# Shaping a minibinder against ribonuclease H

The target is ribonuclease H from Arthrodermataceae.

Target sequence: MPAARRGDTRDAERKPIPCWKFEPQRMYGQDVQPSLIEFPVEDMVFTTHATSISRRYSKLEPNLRSIIIAVDGACSENGMETSRAAIGVYVGKKSDYNASMRLDSSWATNQKAELAAGIYGLDAAREINDYGVDGESLTEVIIKTDSAYMVNGLTQWVDRWEANGYINADGQPVTNHYLFKELAWRIRDLASSRVNVYFWHVRREHNHEADQLARAALAR

Starting binder sequence: PEKTRSEPRRDTVRSFLTVYQHLAEVAEREGQAAAEAELARIEATGDPNVAGVVGNLRFFLILLAQQ

Predicted structure:
């Protein structure tokens, strides 16, 4: 009996997580503030892409099958037994998909709240895709967050963690590995429905609506 | 087709593209500063068909100025 089969090499052959960074300031220059990419119509926010139509300028094309969902986590008394945490999900002005929710956990951290907010954001994306927007499914979801931790984790680190069983350099379980597994599963589930997931890291001042929803839930 | 036959999102896209094309023509004929002034005039009208997407029109002008 080969002893190597106890770990089952199938995890090491797992396909890379199908998500990517969305970096419009790298694509279009630093003068392009996040709000200029956003195309808000009614209760949702869509993505505007620039496409080339001449060597002198690009044509703008709003994409009604590409939505932006802003997420934020909030935590008081970070890392303490008495900590409180909440999340905000912002899909659009007066959207029924918006969420403002307290998390039921002790020993919460900002990082846990940020990842939890991402999970709720992807759940909203699943619901929106299944219900449809004007009779159409989505092709893209952009998760807007001020969490570099979430974005780097999902776009840079998770592939290695899945290959090694979520073990860090010290030989210990990766911090928050359960939350990363929940995110990875949802990203793959959306990809199976042909919905590509992108992560857009923005500065906190550009994530105001999600931040307000998280803080409101924390204060209740 | 939608059962109400309302297409407000498509109407907004159509309005955006109409104004976008107009600004491109102003920039070509009268230069960048004239196109920026024209966008400011359009914003001041408060036209509900474009009010929510003025940021995207400004994105276009930023890209145009880079060329």
């Amino acid at each position: 009996m080969p002893a190597a089969r106890r770990g089952d090499t199938r995890d090491a052959e797992r396909k890379p997580i199908p998500c990517w960074k969305f970096e419009p300031q790298r694509m279009y220059g630093q003068d392009v503030q996040p709000s200029l990419i956003e195309f808000p119509v009614e209760d949702m926010v869509f993505t505007t892409h620039a496409t080339s139509i001449s060597r002198r300028y690009s044509k703008l094309e709003p994409n009604l099958r590409s939505i932006i969902i802003a997420v934020d986590g909030a935590c008081s008394e970070n890392g303490m037994e008495t900590s409180r945490a909440a999340i905000g999900v912002y899909v659009g002005k007066k959207s029924d998909y918006n969420a403002s929710m307290r998390l039921d956990s002790s020993w919460a951290t900002n990082q846990k709240a940020e990842l939890a907010a991402g999970i709720y954001g992807l759940d909203a994306a699943r619901e929106i895709n299944d219900y449809g927007v004007d009779g159409e499914s989505l092709t893209e979801v952009i998760i807007k967050t001020d969490s570099a931790y979430m974005v780097n984790g999902l776009t840079q680190w998770v592939d290695r963690w899945e290959a090694n069983g979520y073990i860090n350099a010290d030989g210990q379980p990766v911090t928050n590995h359960y939350l990363f597994k929940e995110l990875a599963w949802r990203i793959r589930d959306l990809a199976s429905s042909r919905v590509n997931v992108y992560f857009w890291h923005v500065r906190r001042e550009h994530n105001h609506e999600a931040d307000q929803l998280a803080r409101a839930a924390l204060a209740r | 087709p939608e059962k109400t036959r309302s297409e407000p999102r498509r109407d907004t896209v159509r309005s955006f593209l109409t104004v976008y094309q107009h600004l491109a023509e102003v920039a070509e004929r009268e230069g960048q500063a004239a196109a920026e002034a024209e966008l400011a005039r359009i914003e001041a009208t408060g036209d509900p068909n474009v009010a929510g997407v003025v940021g995207n029109l400004r994105f276009f002008l930023i890209l145009l100025a880079q060329q």

Nothing here has been measured: every structure and outcome is a computational prediction.

## The start of helix 1

What does P8V, early in the binder's first helix, do to the starting design?

Result: The mutant comes out ahead in the prediction and becomes the parent, the design that further replacements are made in and compared with. Val8 rests against target Glu42, as proline did. Binder Arg5 gains contact with target Glu42 and a salt bridge to target Asp43, while binder Arg9 loses its bridge to Glu42 and binder Gln67 loses a hydrogen bond. Removing proline may let this turn of the helix settle more favorably.

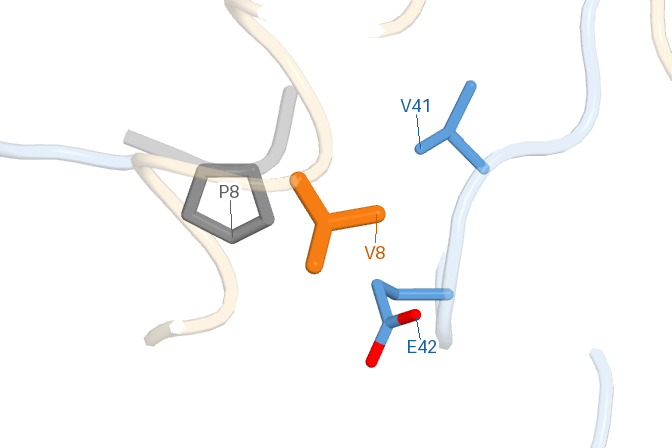
P8V beside target Val41 and Glu42, with the old side chain in gray, the new one in orange and target residues in blue. The close-ups each come from a single predicted structure, whose polar contacts are dashed; some don't hold up in repeat predictions, and the text doesn't count them.

## The face of helix 3

How does the binder respond to a larger hydrophobic side chain, L63W?

Result: Predicted affinity is lower, so Leu63 stays. Leucine touches target Tyr28 and Leu60, whereas tryptophan keeps Tyr28 but trades Leu60 for Ser58. Binder Asn56 also changes a hydrogen-bond partner and leaves target Thr48, suggesting that the bulky ring disturbs the seating of the helix.

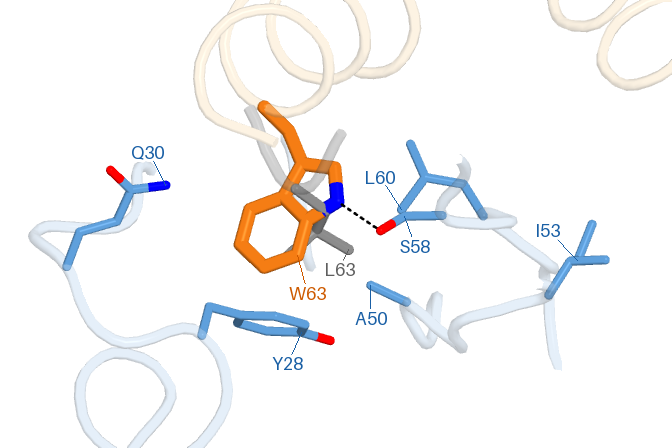
L63W among target residues including Tyr28, Ser58 and Leu60.

What happens with N56W, nearer the beginning of this helix?

Result: This mutant is a far poorer predicted binder and is dropped. Asn56 hydrogen-bonds to the backbone of target Leu36 and Glu38 and lies against Phe39 and Thr48. Tryptophan keeps only Phe39, and binder Tyr20 loses its hold on target Leu60. The site probably lacks room for so large a ring.

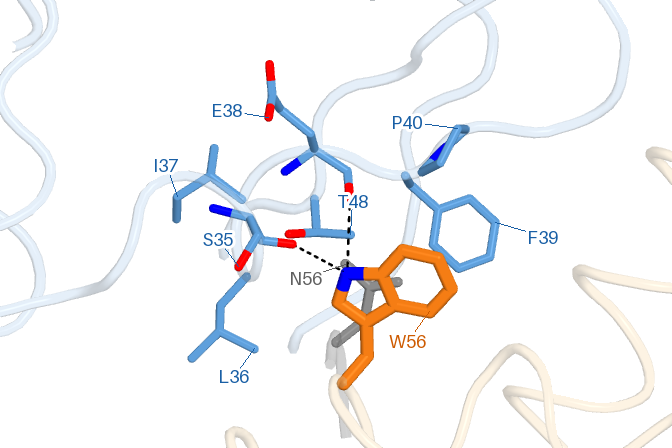
N56W with target residues including Leu36, Glu38, Phe39 and Thr48.

And proline at the same position, N56P?

Result: The replacement is predicted to be advantageous and joins the parent. Pro56 sits against target Leu36 and Thr48 without either of asparagine's hydrogen bonds, so those bonds appear dispensable. Its compact, nonpolar ring may fit this surface well, and proline is often comfortable in the first turn of a helix.

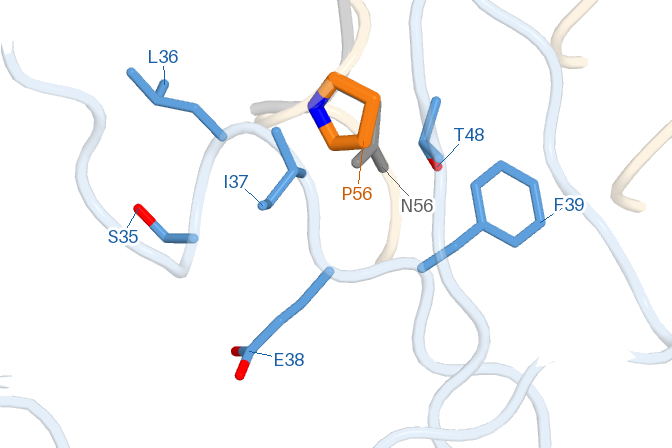
N56P with target residues including Leu36, Phe39 and Thr48.

## Along helix 1

What is the effect of proline near the binder's N-terminus, R5P?

Result: The mutant comes out behind in the prediction, and the parent keeps Arg5. Arginine contacts target Glu42 and forms a salt bridge with Asp43, while proline only grazes Glu42. Binder Ser6 and Arg9 also lose packing against target Asp134, although Ser6 gains a hydrogen bond to it. The cost may come from proline's rigid backbone and the reduced packing more than from the missing charge.

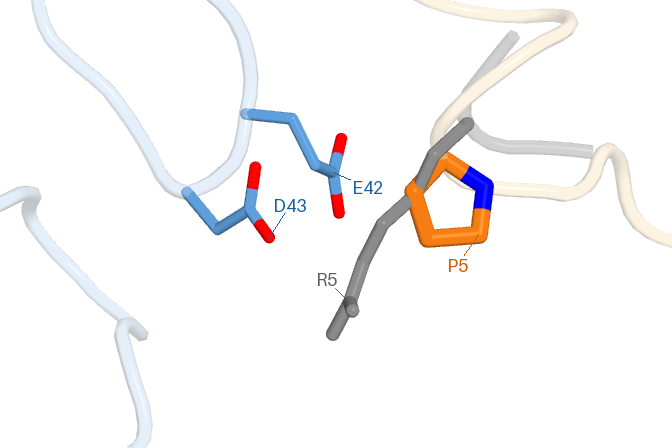
R5P next to target Glu42 and Asp43.

How does a charged side chain, V13K, fare farther along the helix?

Result: It is predicted to be severely damaging and is not kept. In the parent, Val13 nestles among target Phe39, Pro62 and Leu64. With lysine, the binder cannot be placed reliably, so there are no new contacts to interpret. Burying a charge in this hydrophobic patch is the likely problem.

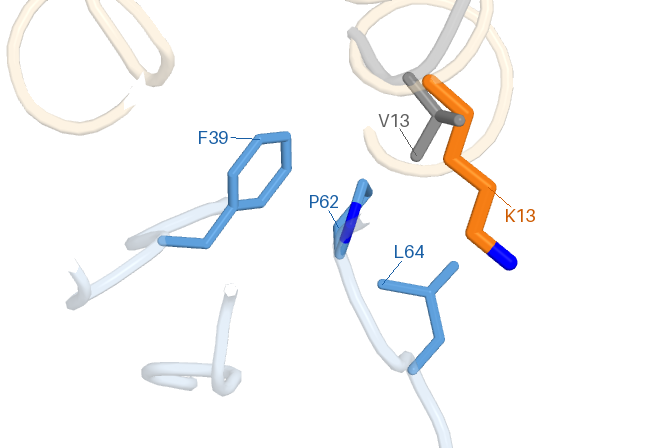
V13K laid onto the parent's pose, with target Phe39, Pro62 and Leu64.

What if the replacement is nonpolar, V13M?

Result: This is a poorer predicted binder, so Val13 remains. The binder adopts a different pose, in which Met13 meets target Tyr28, Thr48 and Leu60 instead of Phe39, Pro62 and Leu64. Hydrophobicity alone seems insufficient: the original patch probably also needs a short side chain.

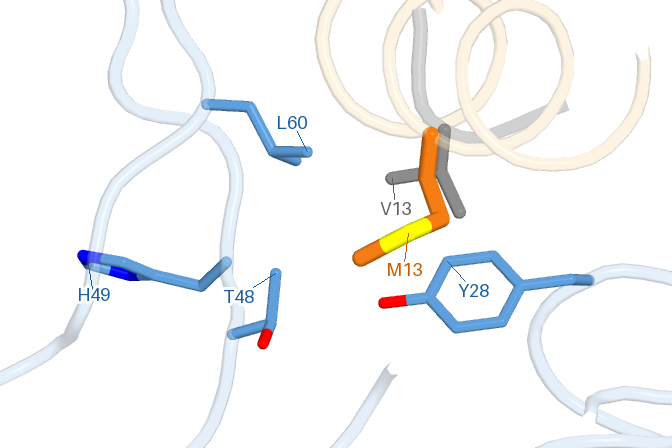
V13M with the parent laid onto the new pose, near target Tyr28, Thr48, His49 and Leu60.

One helical turn onward, what does L17Y do?

Result: Predicted affinity is higher, and this mutant becomes the parent. Leu17 has no consistent contact with the target, but tyrosine lies against target Glu61 and hydrogen-bonds to it. Its longer reach and polar tip plausibly extend the interface, outweighing the lost contact between binder Ser6 and target Asp134.

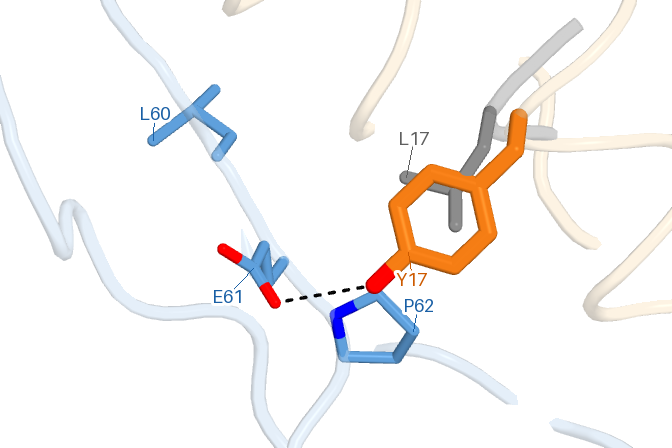
L17Y alongside target Leu60, Glu61 and Pro62.

What comes of exchanging a charge for a branched hydrocarbon, R9I?

Result: Predicted affinity is about the same, and Arg9 is retained. Arginine forms salt bridges with target Asp43 and Asp134 and leans on Val41 and Phe46. Isoleucine gives up the bridges and packs against target Val41 and Leu64. Nonpolar contact may compensate for the lost charge pairs, which often contribute little when exposed to water.

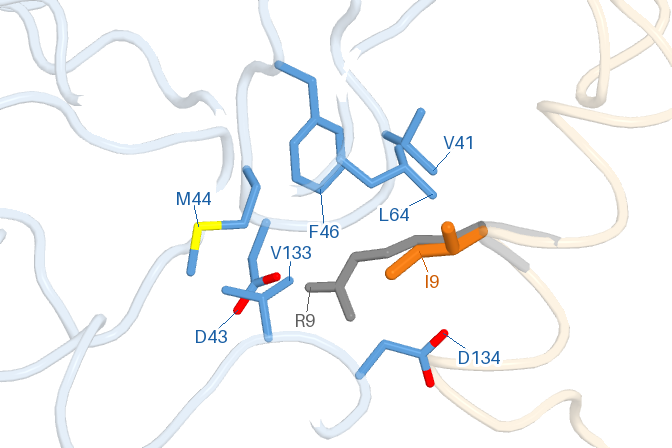
R9I among target residues including Val41, Asp43, Phe46, Leu64 and Asp134.

How about the same exchange one turn earlier, R5I?

Result: The replacement is predicted to be tolerated, with no real gain, so the parent is unchanged. Ile5 still touches target Asp43 but cannot form arginine's salt bridge. That bridge therefore looks optional, which supports the idea that R5P suffers from something particular to proline.

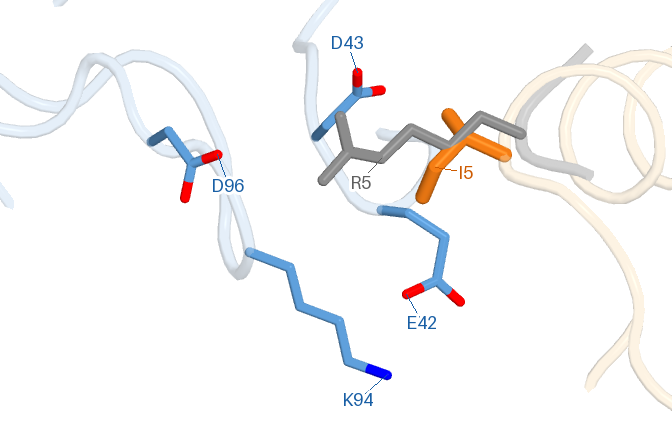
R5I with target Glu42, Asp43, Lys94 and Asp96.

## Around the hydrophobic center

Back on helix 3, what does P56K do?

Result: The mutant falls far behind in the prediction, and Pro56 stays. In this parent, proline fits against target Leu36, Phe39 and Thr48, while the lysine mutant yields no trustworthy bound arrangement. Taken with N56W, this suggests a confined site that accepts compact residues and resists long or bulky ones. Lysine's charge may add to the penalty.

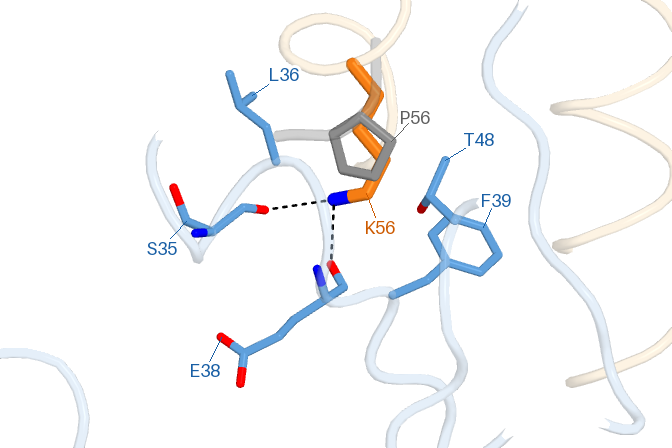
P56K with target residues including Leu36, Phe39 and Thr48.

On helix 1, what follows when an aromatic ring gives way to an amide, Y20Q?

Result: The mutant is a better predicted binder and takes over as parent. Tyr20 hydrogen-bonds to the backbone of target Ser58, Lys59 and Leu60, whereas Gln20 bonds to and touches only Leu60. Nearby, binder Phe16 gains contact with target Leu60, and binder Tyr17 with target Lys59. Farther off, binder Ser6 regains target Asp134 and binder Pro56 loses target Phe39. The slimmer side chain may let its neighbors pack more closely while preserving a useful backbone bond.

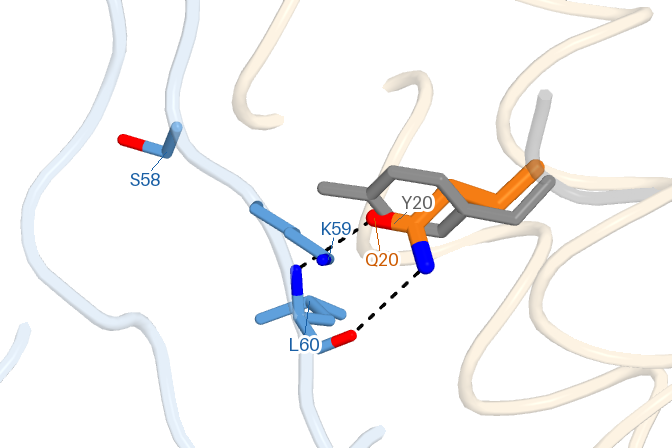
Y20Q beside target Ser58, Lys59 and Leu60.

## The rim of the interface

With Gln20 now in the binder, how does R9I behave?

Result: It again comes out level in the prediction and is not adopted. Isoleucine contacts target Val41 and Leu64, giving up arginine's bridges to Asp43 and Asp134. Binder Ser6 switches from packing to hydrogen bonding with target Asp134, and binder Arg5 loses packing against target Asp43. This region seems to accept either chemistry at binder position 9.

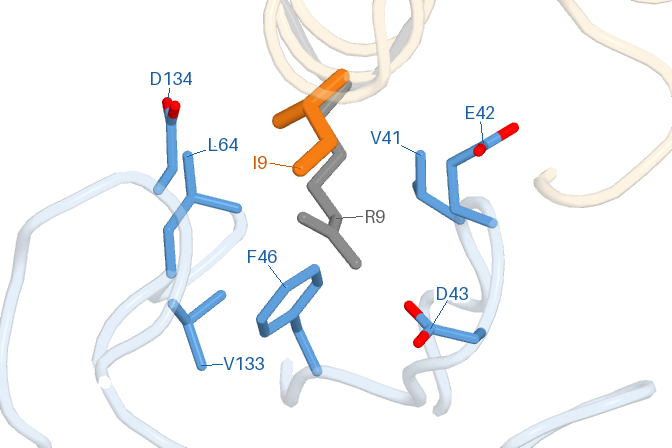
R9I with target residues including Val41, Asp43, Leu64 and Asp134.

What does G52E do in the binder loop before helix 3?

Result: Predicted affinity hardly moves, so Gly52 stays. Glycine only brushes target Pro40, and glutamate makes similarly faint contact with Pro40 and Lys93. No salt bridge appears, perhaps because the position is too peripheral to hold the opposite charges together.

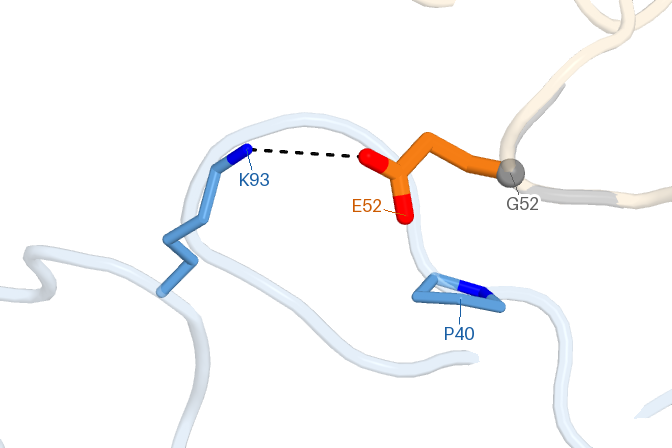
G52E near target Pro40 and Lys93.

And Q67R, at the binder's C-terminus?

Result: This replacement is predicted to be neutral, and the parent keeps Gln67. Both side chains lie against target Arg56 and Tyr57, and arginine adds a hydrogen bond to the backbone of Arg56. A bond at an exposed, probably mobile chain end may be worth little.

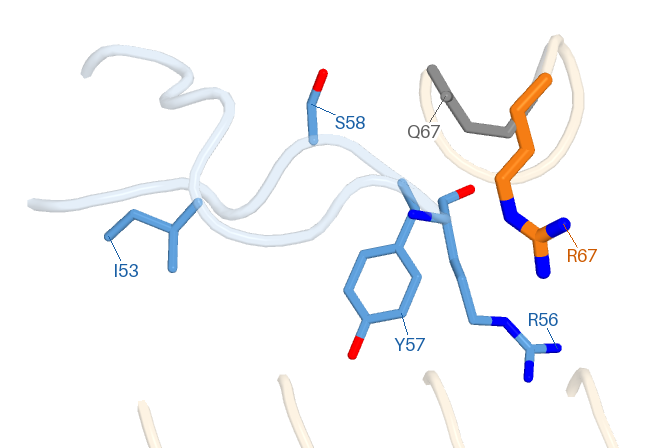
Q67R with target Ile53, Arg56, Tyr57 and Ser58.

## The whole interface

The best design in the series combines P8V, L17Y, Y20Q and N56P. It comes out far ahead of the starting binder in the prediction, and its interface is modelled with confidence.

Final binder sequence: PEKTRSEVRRDTVRSFYTVQQHLAEVAEREGQAAAEAELARIEATGDPNVAGVVGPLRFFLILLAQQ

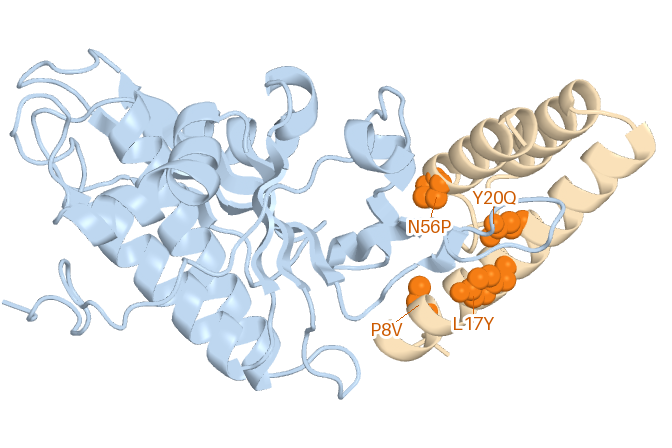
The final complex, with the target in pale blue, the binder in pale orange and side chains that differ from the start as orange spheres.

The predictions favor a closely fitted hydrophobic center. On binder helix 1, Thr12, Val13 and Phe16 gather around target Phe39, with short, nonpolar valine preferred at position 13. On helix 3, compact Pro56 meets target Leu36 and Thr48, and Leu63 meets target Tyr28. Binder Phe59 and Phe60 both cover target Leu60, though they, like Thr12 and Phe16, are never varied here.

Around that center, the predictions favor valine over proline at binder position 8, a tyrosine at 17 that reaches target Glu61, and a glutamine at 20 that bonds to the backbone of target Leu60. The rim is more permissive: binder positions 5 and 9 each accept arginine or isoleucine, and glutamate at 52 or arginine at 67 makes little difference.

The replacements to avoid, according to the predictions, are lysine at binder position 13 or 56, methionine at 13, tryptophan at 56 or 63, and proline at 5. On this target, a side chain that fits appears to matter more than an extra hydrogen bond or salt bridge.